# Editing a minibinder against a Helicobacter fennelliae conserved domain protein

The target is a conserved domain protein from Helicobacter fennelliae, possibly a single domain of it.

Target sequence: MTTYTQLLRSAFRAVGMVFVLGIGVCTANTADDSHTMHDMAHDTHTHAQTNHSHHDNHDMLEAMHKPMMQAKISESGNVDKDFLVDMIPHHQGAIDSAKLYLQNNPQNQKLQEIAKNIISSQEAEIKEFHTLLKGELNATKLSKQQYSQYLTATKHNANTMMKDMNQVKPSQNIDKDFAQAMIPHHQGAIDSAKLILQYTKDTRIQKIAQDIITAQEREIQDLTQILDEITK

Starting binder: MSYAEQMIEYLRNALPDLRERLADDEEEAAEVEAAIAAGEGDIEELEEELEELEELIRVMKDVIEEAEALLAYFEEKYAEEQEQQQQ

Here is the predicted structure of the unmutated complex.
Amino acid sequence: MTTYTQLLRSAFRAVGMVFVLGIGVCTANTADDSHTMHDMAHDTHTHAQTNHSHHDNHDMLEAMHKPMMQAKISESGNVDKDFLVDMIPHHQGAIDSAKLYLQNNPQNQKLQEIAKNIISSQEAEIKEFHTLLKGELNATKLSKQQYSQYLTATKHNANTMMKDMNQVKPSQNIDKDFAQAMIPHHQGAIDSAKLILQYTKDTRIQKIAQDIITAQEREIQDLTQILDEITK
Amino acid sequence: MSYAEQMIEYLRNALPDLRERLADDEEEAAEVEAAIAAGEGDIEELEEELEELEELIRVMKDVIEEAEALLAYFEEKYAEEQEQQQQ
């Protein structure tokens, strides 16, 4: 068995290993959380603070997955293009949900800072994705079989994320609901980034994917810690 | 639209594409098998290619089975939601 064949089997084994995982928690090293959020594009709307209804938390949770569910997984024949196109609605869901979280009576100060950081960083990343999509994405050449492997793993990752996000139900605690839902949502982005790193030869895509993994593994660690503190 | 409705719509749209890709790769595997049986080409390379295709086909079948199970689960959830709304 050749080294090339072993690399292909490693990609398939990564897909197979995700099949065995239930709802899991990624661990990462501690992250610095110092951040200045000064984005006036968030609207200055004052929301009525009448109650902590299921409707408010339901809207936040729905916003998190809705853009991705309304989009089809991209099948352009170019994995670098597909990765960027698919990440846009994924990021938009996180942004939309974080904005609704911040508008609906959040109580946890650190979680509010994380939500502000998600909005600012992922809006900037979406702009970067659009810029790259307007240019040339020609560095990666795959066989038909390699492209089929990539798409199969992408579809598996989507199935896993959908299953994990279904475990999150609206409650009376919007801090808890936001943290619990954002963890599997971030894991979906990490899984997609790890997948593209197995195929892409575009150094710009490699950097984007690595940055997503680093930042979002740190945020999952922070979200998990906050969630543990809320449920103590 | 409820989460269950959105998931049903997504999965019903995704499954035909998955099944079509599986059929394409199964046809490719059959062609490689025929070439091996005919003694055409480099048999060791073709056997490696077939092994890789067979693993891909296995994983594709698993992913389709996952999507089918998720669809059935959300169809049940949607039906429960409709019963509760009628009460």

All structures and outcomes here are computed predictions, untested by experiment.

## Isoleucine in place of Leu18, aspartate of Glu28, tyrosine of Glu66, glutamine of Leu70

With these four binder edits, predicted binding deteriorates sharply, and the complex cannot be modelled reliably. In the starting design, Leu18 on helix 1 rests against target Lys155, while Glu28 only grazes the target. On helix 2, Glu66 hydrogen-bonds to target His156 and Asn159, and Leu70 lies against target Asn159 and Lys163. Disturbing that patch may be costly, but no edit is isolated.

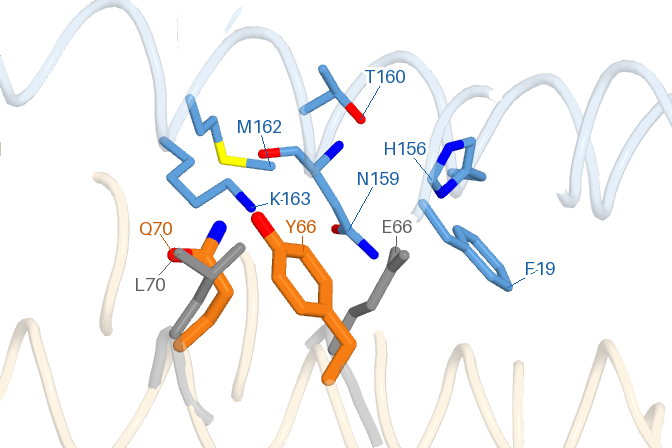
Tyr66 and Gln70 overlaid on the earlier pose near target His156, Asn159 and Lys163, with old side chains gray, new ones orange and target residues blue. Only one of the repeated predictions is pictured each time, with dashes for its possible hydrogen bonds; the description keeps to bonds found in a majority of the models.

## Tyrosine in place of Gln6, glutamine of Glu48

Modelled with the target, this variant seems a far weaker binder than the starting design, with no trustworthy pose. Gln6 on helix 1 originally hydrogen-bonds to target Glu62, whereas Glu48 on helix 2 is peripheral. A bulky ring may not fit where the flexible amide does.

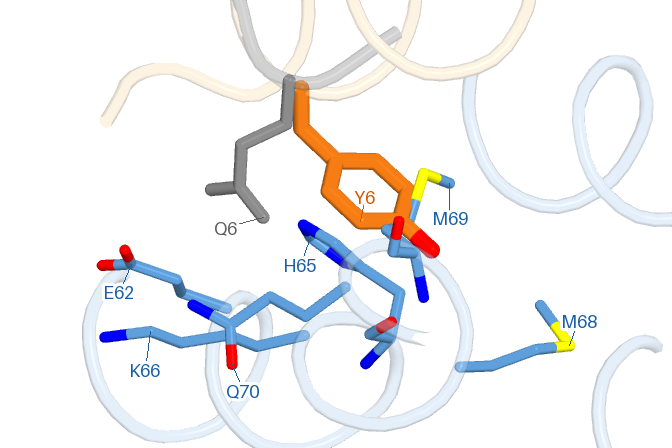
Tyr6 overlaid on the earlier pose near target Glu62, His65 and Lys66.

## Glycine in place of Ala14, glutamine of Arg21, phenylalanine of Val63, alanine of Leu70

According to the prediction, these edits make the binder much worse at holding the target, leaving its placement uncertain. On helix 1, Arg21 gives up a salt bridge to target Glu75, and glycine could loosen the helix. On helix 2, Val63 is enclosed by target Phe19, Thr152, Lys155 and His156, so phenylalanine may crowd the site, while alanine shortens the Leu70 side chain. Any of these could contribute.

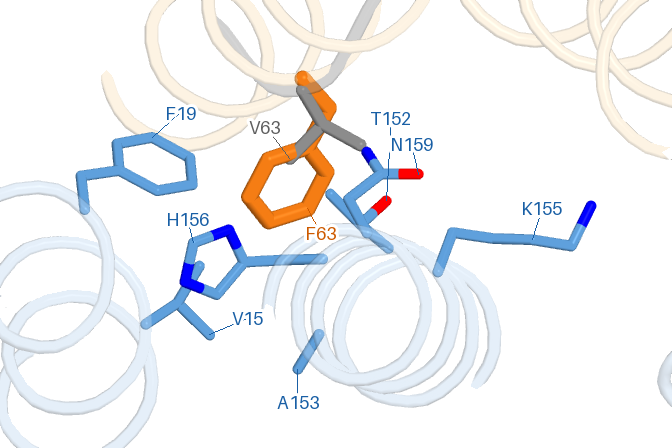
Phe63 overlaid on the earlier pose among target Phe19, Thr152, Lys155 and His156.

## Tyrosine in place of Asp17, serine of Glu55

Frankly, this mutant looks like a large step backward in the prediction, and no dependable pose emerges. Asp17 on helix 1 sits near the like charge of target Glu75, and Glu55 on helix 2 has no steady partner. The old contacts do not explain the loss.

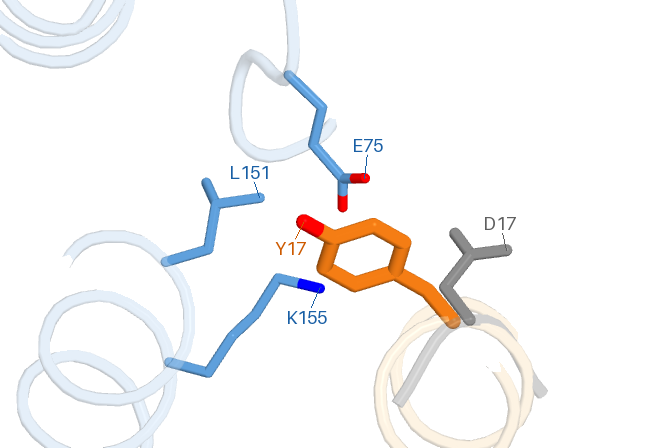
Tyr17 overlaid on the earlier pose near target Glu75, Leu151 and Lys155.

## Leucine in place of Tyr3, tyrosine of Phe74

This variant is predicted to bind far less tightly than the starting design, and its position is unresolved. Tyr3 on helix 1 originally contacts target His65, Met69 and Asn166 and hydrogen-bonds to the Met162 backbone, a bond leucine cannot make. Phe74 on helix 2 also meets target Asn166, so both edits alter the same end of the interface.

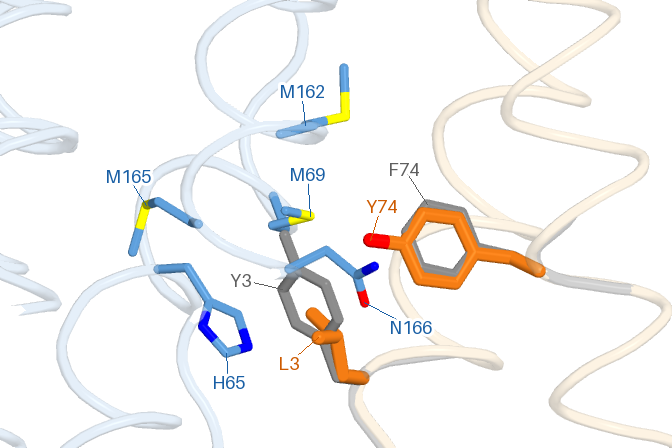
Leu3 and Tyr74 overlaid on the earlier pose near target His65, Met162 and Asn166.

## Tyrosine in place of Asp62, leucine of Glu66, threonine of Leu70, serine of Tyr73

Edited this way, the binder is expected to bind much less strongly, again without a credible pose. The edits run along helix 2, from Asp62 against target Phe19 to Tyr73, which hydrogen-bonds to target Asn166. Leucine cannot reproduce the hydrogen bonds of Glu66, and threonine and serine favor helices less than the residues they replace. The starting design remains the best so far.

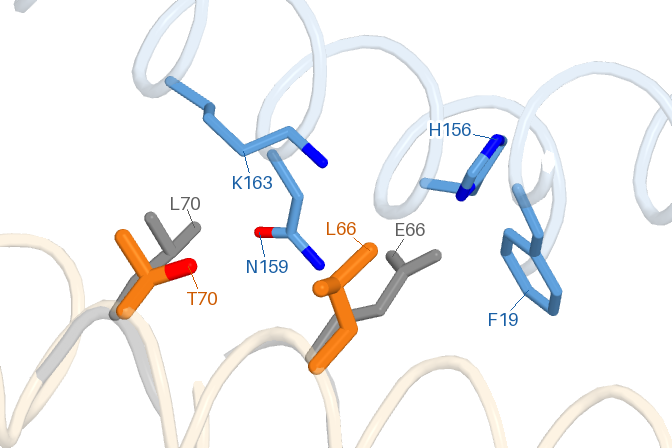
Leu66 and Thr70 overlaid on the earlier pose near target His156, Asn159 and Lys163.

## Glutamine in place of Arg21 and of Glu55

For this variant, predicted binding improves, and both edits carry forward. Gln21 trades the salt bridge with target Glu75 for hydrogen bonds to target Ser148, Thr152 and Lys155, still resting on Leu151. A neutral amide, both donor and acceptor, plausibly suits this polar patch, which suggests the earlier failure with Gln21 involved its companion edits. Gln55 has no steady partner. The pose shifts, and binder Asp17 pairs with target Lys72 while some helix 2 contacts lapse.

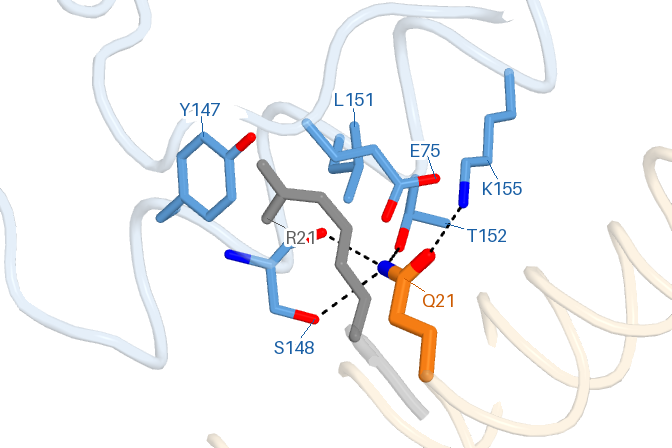
Glutamine in place of Arg21, near target Glu75, Ser148, Thr152 and Lys155.

## Leucine in place of Tyr3, aspartate of Glu52, isoleucine of Met60, serine of Ala67

In the modelled complex, this variant appears a stronger binder and becomes the best design so far. On helix 2, Ser67 adds a hydrogen bond to target Asn159, which alanine only brushed. Ile60 keeps the contact with target Thr152, and Asp52 stays marginal. The pose shifts, and Leu3 retains only target His65, so Tyr3 is dispensable in this setting. The serine's bond is an attractive explanation, but it is not tested alone.

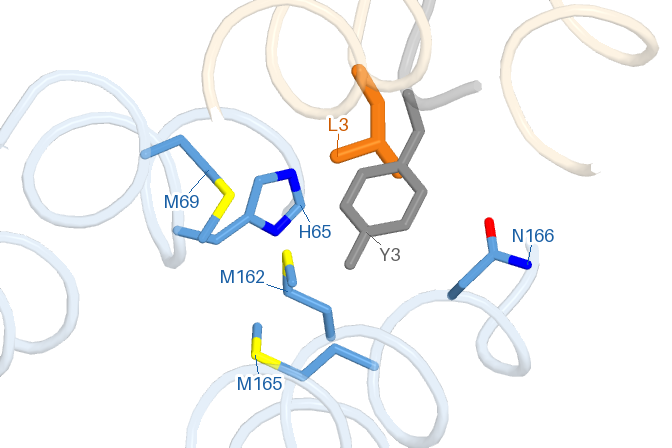
Leucine in place of Tyr3, near target His65, Met69 and Met162.

## Alanine in place of Arg58 and of Ile60

The prediction has these helix 2 edits making the binder worse at holding the target, and they are dropped. Position 58 has no steady partner either way, but Ala60 hardly reaches target Thr152. Lost nonpolar contact is the likely cost, despite a hydrogen bond gained between binder Glu49 and target Gln145.

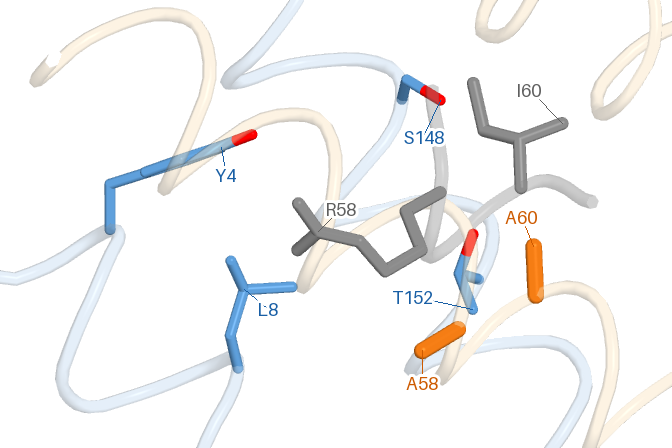
Ala58 and Ala60 with target Tyr4, Leu8, Ser148 and Thr152.

## Phenylalanine in place of Met7, threonine of Ala14

This helix 1 mutant looks like a predicted improvement, and both edits carry forward. Phe7 keeps target Met69 and Met162 and also reaches Met165. Flexible methionines mold well around an aromatic ring, which may explain the gain, though Thr14 also arrives, grazing target Ile73. In the shifted pose, binder Gln6 hydrogen-bonds to the backbone of target Glu62 and Lys66, and binder Tyr10 meets target Ile73. The binder's Leu3 leaves target His65, and its Val63 leaves target Lys155.

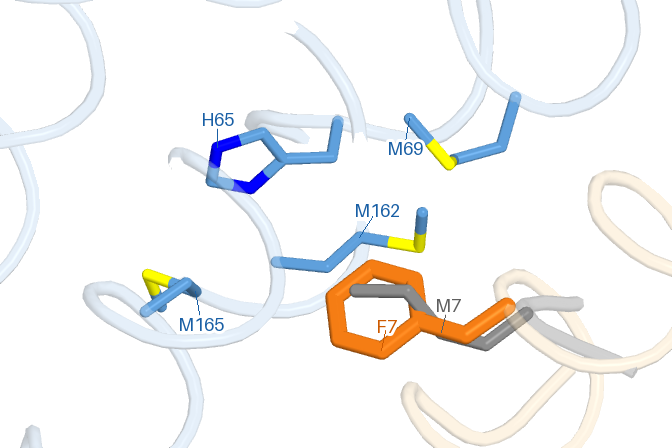
Phenylalanine in place of Met7 among target Met69, Met162 and Met165, with the old binder overlaid on the new pose.

## Leucine in place of Asp52, isoleucine of Leu56, histidine of Tyr73, aspartate of Phe74

This helix 2 variant is predicted to bind far less tightly than the best design so far. Leu52 moves from target Tyr4 to Gln145, and Ile56 exchanges target Ser148 for Gln145. His73 loses target Asn166, and Asp74 offers that residue a hydrogen bond instead of a ring. The pose shifts and binder Gln6 loses its backbone bonds, so the damage may be spread across both helices.

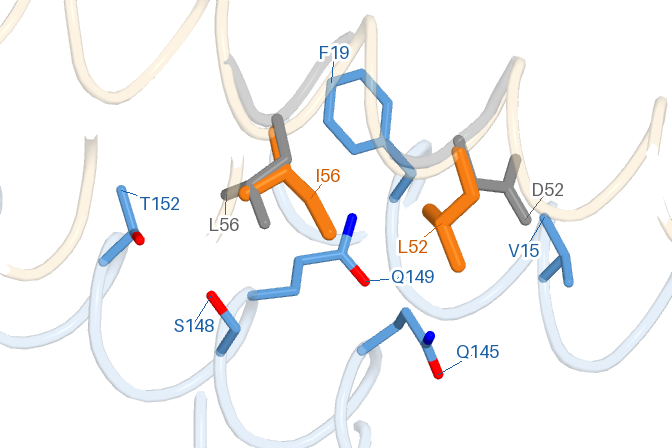
Leu52 and Ile56 near target Gln145, Ser148 and Gln149, with the old binder overlaid on the new pose.

## Glutamine in place of Leu11, tyrosine of Phe74

With these edits, the binder is expected to bind about as strongly, and neither is kept. Gln11 on helix 1 swaps contact with target Met162 for a hydrogen bond to Asn159. Tyr74 bonds to target Asn166 and the Met162 backbone, but binder Tyr73 and Lys77 lose their bonds to Asn166. The gains and losses seem to cancel.

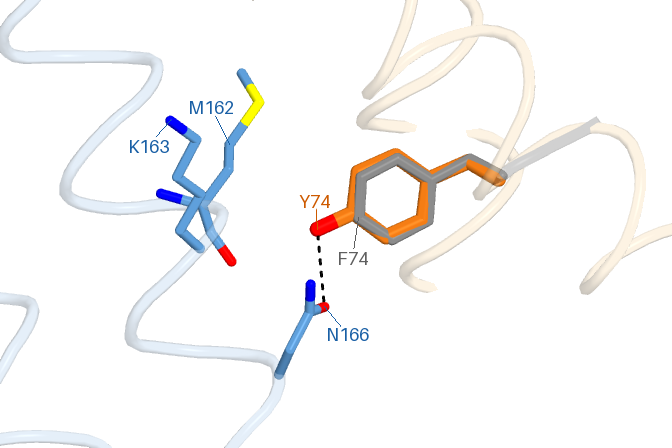
Tyrosine in place of Phe74, near target Met162, Lys163 and Asn166.

## Aspartate in place of Val59, leucine of Tyr78

For this variant, predicted binding is essentially unchanged, so the best design so far stands. Both positions lie at the margins of the helix 2 contact surface: 59 only skims target Thr152, and 78 has no steady partner, before or after.

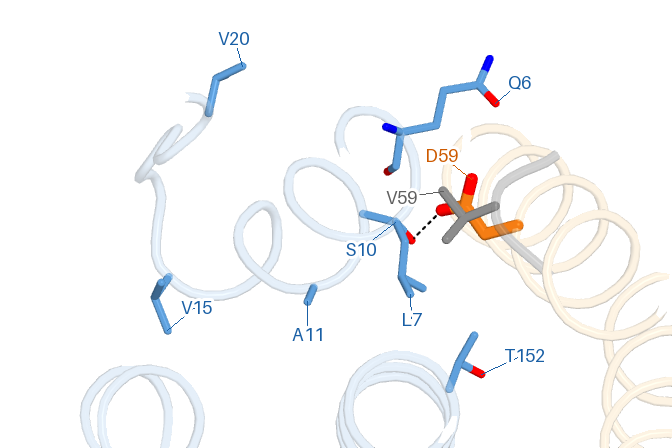
Aspartate in place of Val59, with target Leu7, Ala11, Val15 and Thr152.

## Serine in place of Asp17, aspartate of Val59

Modelled in complex, this variant seems no different as a binder and is set aside. Ser17 hydrogen-bonds to target Glu75 and Lys155 in a shifted pose. It removes the repulsion with Glu75 but also the salt bridge to target Lys72, plausibly an even trade. Asp59 stays peripheral.

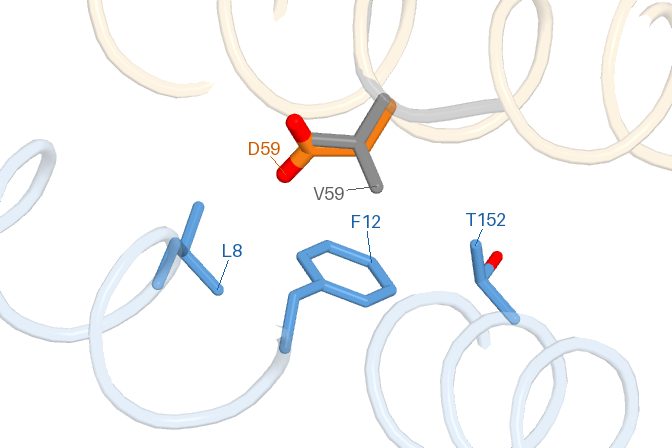
Asp59 with target Leu8, Phe12 and Thr152, the old binder overlaid on the new pose.

## Glycine in place of Glu28, histidine of Glu66

According to the prediction, these edits leave the binder far worse at holding the target, with no reliable pose. Glu28 makes only glancing contact, but Glu66 hydrogen-bonds to target His156 and Asn159 and now forms a salt bridge with Lys163. Histidine lacks that negative charge. Tyrosine and leucine here also accompanied large losses, which points to the glutamate, although glycine could destabilize helix 1.

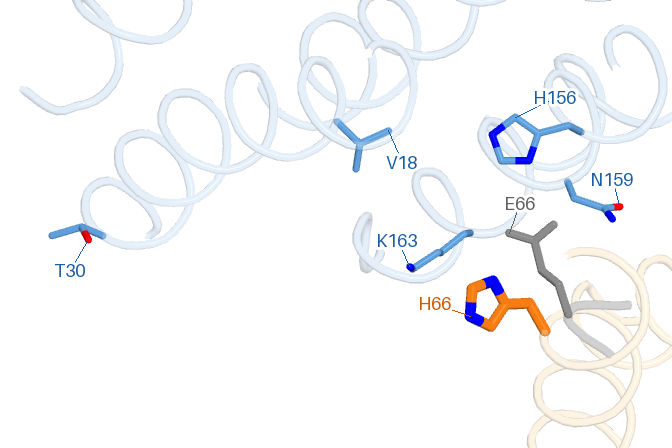
Histidine in place of Glu66, near target His156, Asn159 and Lys163.

## Glutamine in place of Leu11, aspartate of Val59

In the prediction, this mutant looks like a wash and is not kept. The pose shifts, and Gln11 hydrogen-bonds to target Asn159 while retaining contact with Met162, yet brings no net gain. Asp59 again hardly engages the target. Both positions appear to tolerate polar side chains.

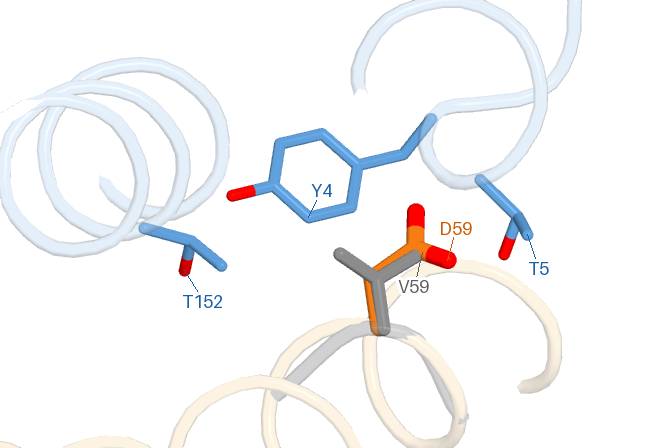
Asp59 with target Tyr4, Thr5 and Thr152, the old binder overlaid on the new pose.

## Glycine in place of Asn13, isoleucine of Leu53, serine of Glu65, leucine of Tyr73

This variant is predicted to bind about as tightly as the best design so far, which stays. Gly13 on helix 1 and Ser65 on helix 2 have little contact to lose, and Ile53 still meets target Gln145. Leu73 gives up the hydrogen bond to target Asn166, and the shifted pose breaks the salt bridge from binder Asp17 to target Lys72. Neither interaction seems essential.

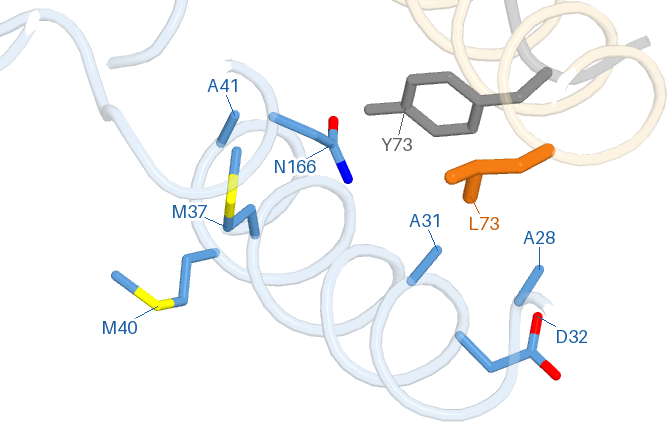
Leucine in place of Tyr73, with target Met37, Met40 and Asn166.

## Histidine in place of Ile60, serine of Lys77

So edited on helix 2, the binder is expected to bind less strongly, and the edits are dropped. His60 adds hydrogen bonds to target Ser148 and Thr152, but the pose shifts and binder Leu56 loses target Ser148. Ser77 also forfeits the lysine's bond to target Asn166. Together with the alanine result, this suggests position 60 prefers a sizeable aliphatic side chain.

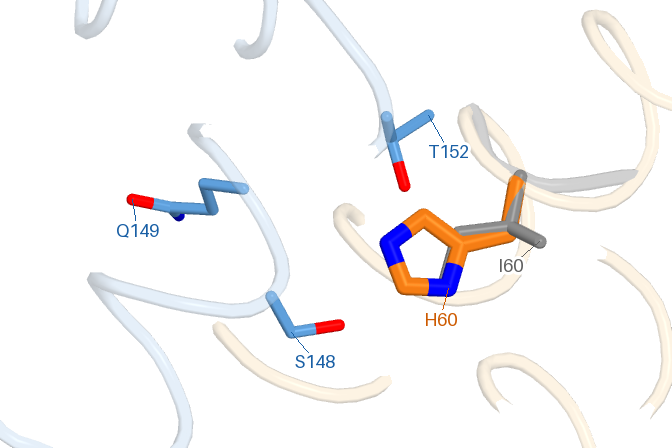
His60 near target Ser148, Gln149 and Thr152, with the old binder overlaid on the new pose.

## The final design

The best design overall carries Leu3, Phe7, Thr14, Gln21, Asp52, Gln55, Ile60 and Ser67. It is predicted to bind far better than the starting design, through a confidently modelled interface.

Final binder: MSLAEQFIEYLRNTLPDLREQLADDEEEAAEVEAAIAAGEGDIEELEEELEDLEQLIRVIKDVIEESEALLAYFEEKYAEEQEQQQQ

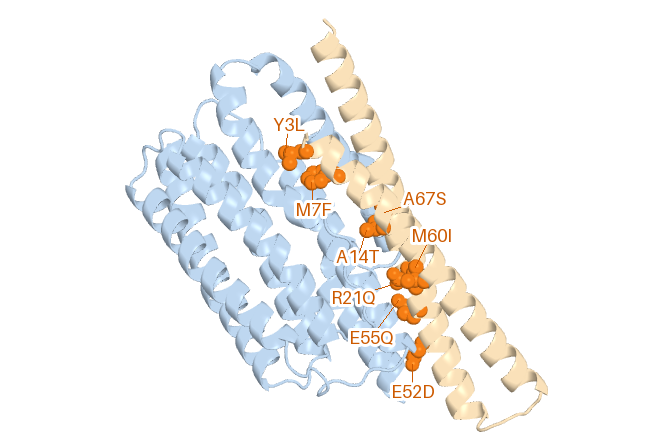
The final complex, with the target pale blue, the binder pale orange and side chains that differ from the start as orange spheres.

## What the target wants

On binder helix 1, the predictions favor aromatic rings at 7 and 10 against the target's methionines, notably Met69 and Met162. They favor glutamine at 6, bonding to the target backbone, and at 21, bonding to target Thr152 and Lys155.

On helix 2, they favor aliphatic side chains at 56, 60, 63 and 70, following the target helix from Ser148 to Lys163. Glutamate at 66 pairs with target His156, Asn159 and Lys163, and serine at 67 adds a bond to Asn159. A ring at 74 suits target Asn166. Binder positions 11, 59 and 78 look permissive, and 17 and 73 accept some changes.

The predictions argue against replacing Glu66 or Leu70, putting alanine or histidine at 60, and introducing bulky rings at 6, 17 or 63. Extra hydrogen bonds do not reliably help when other contacts are lost. Because every design combines edits, these preferences remain inferences.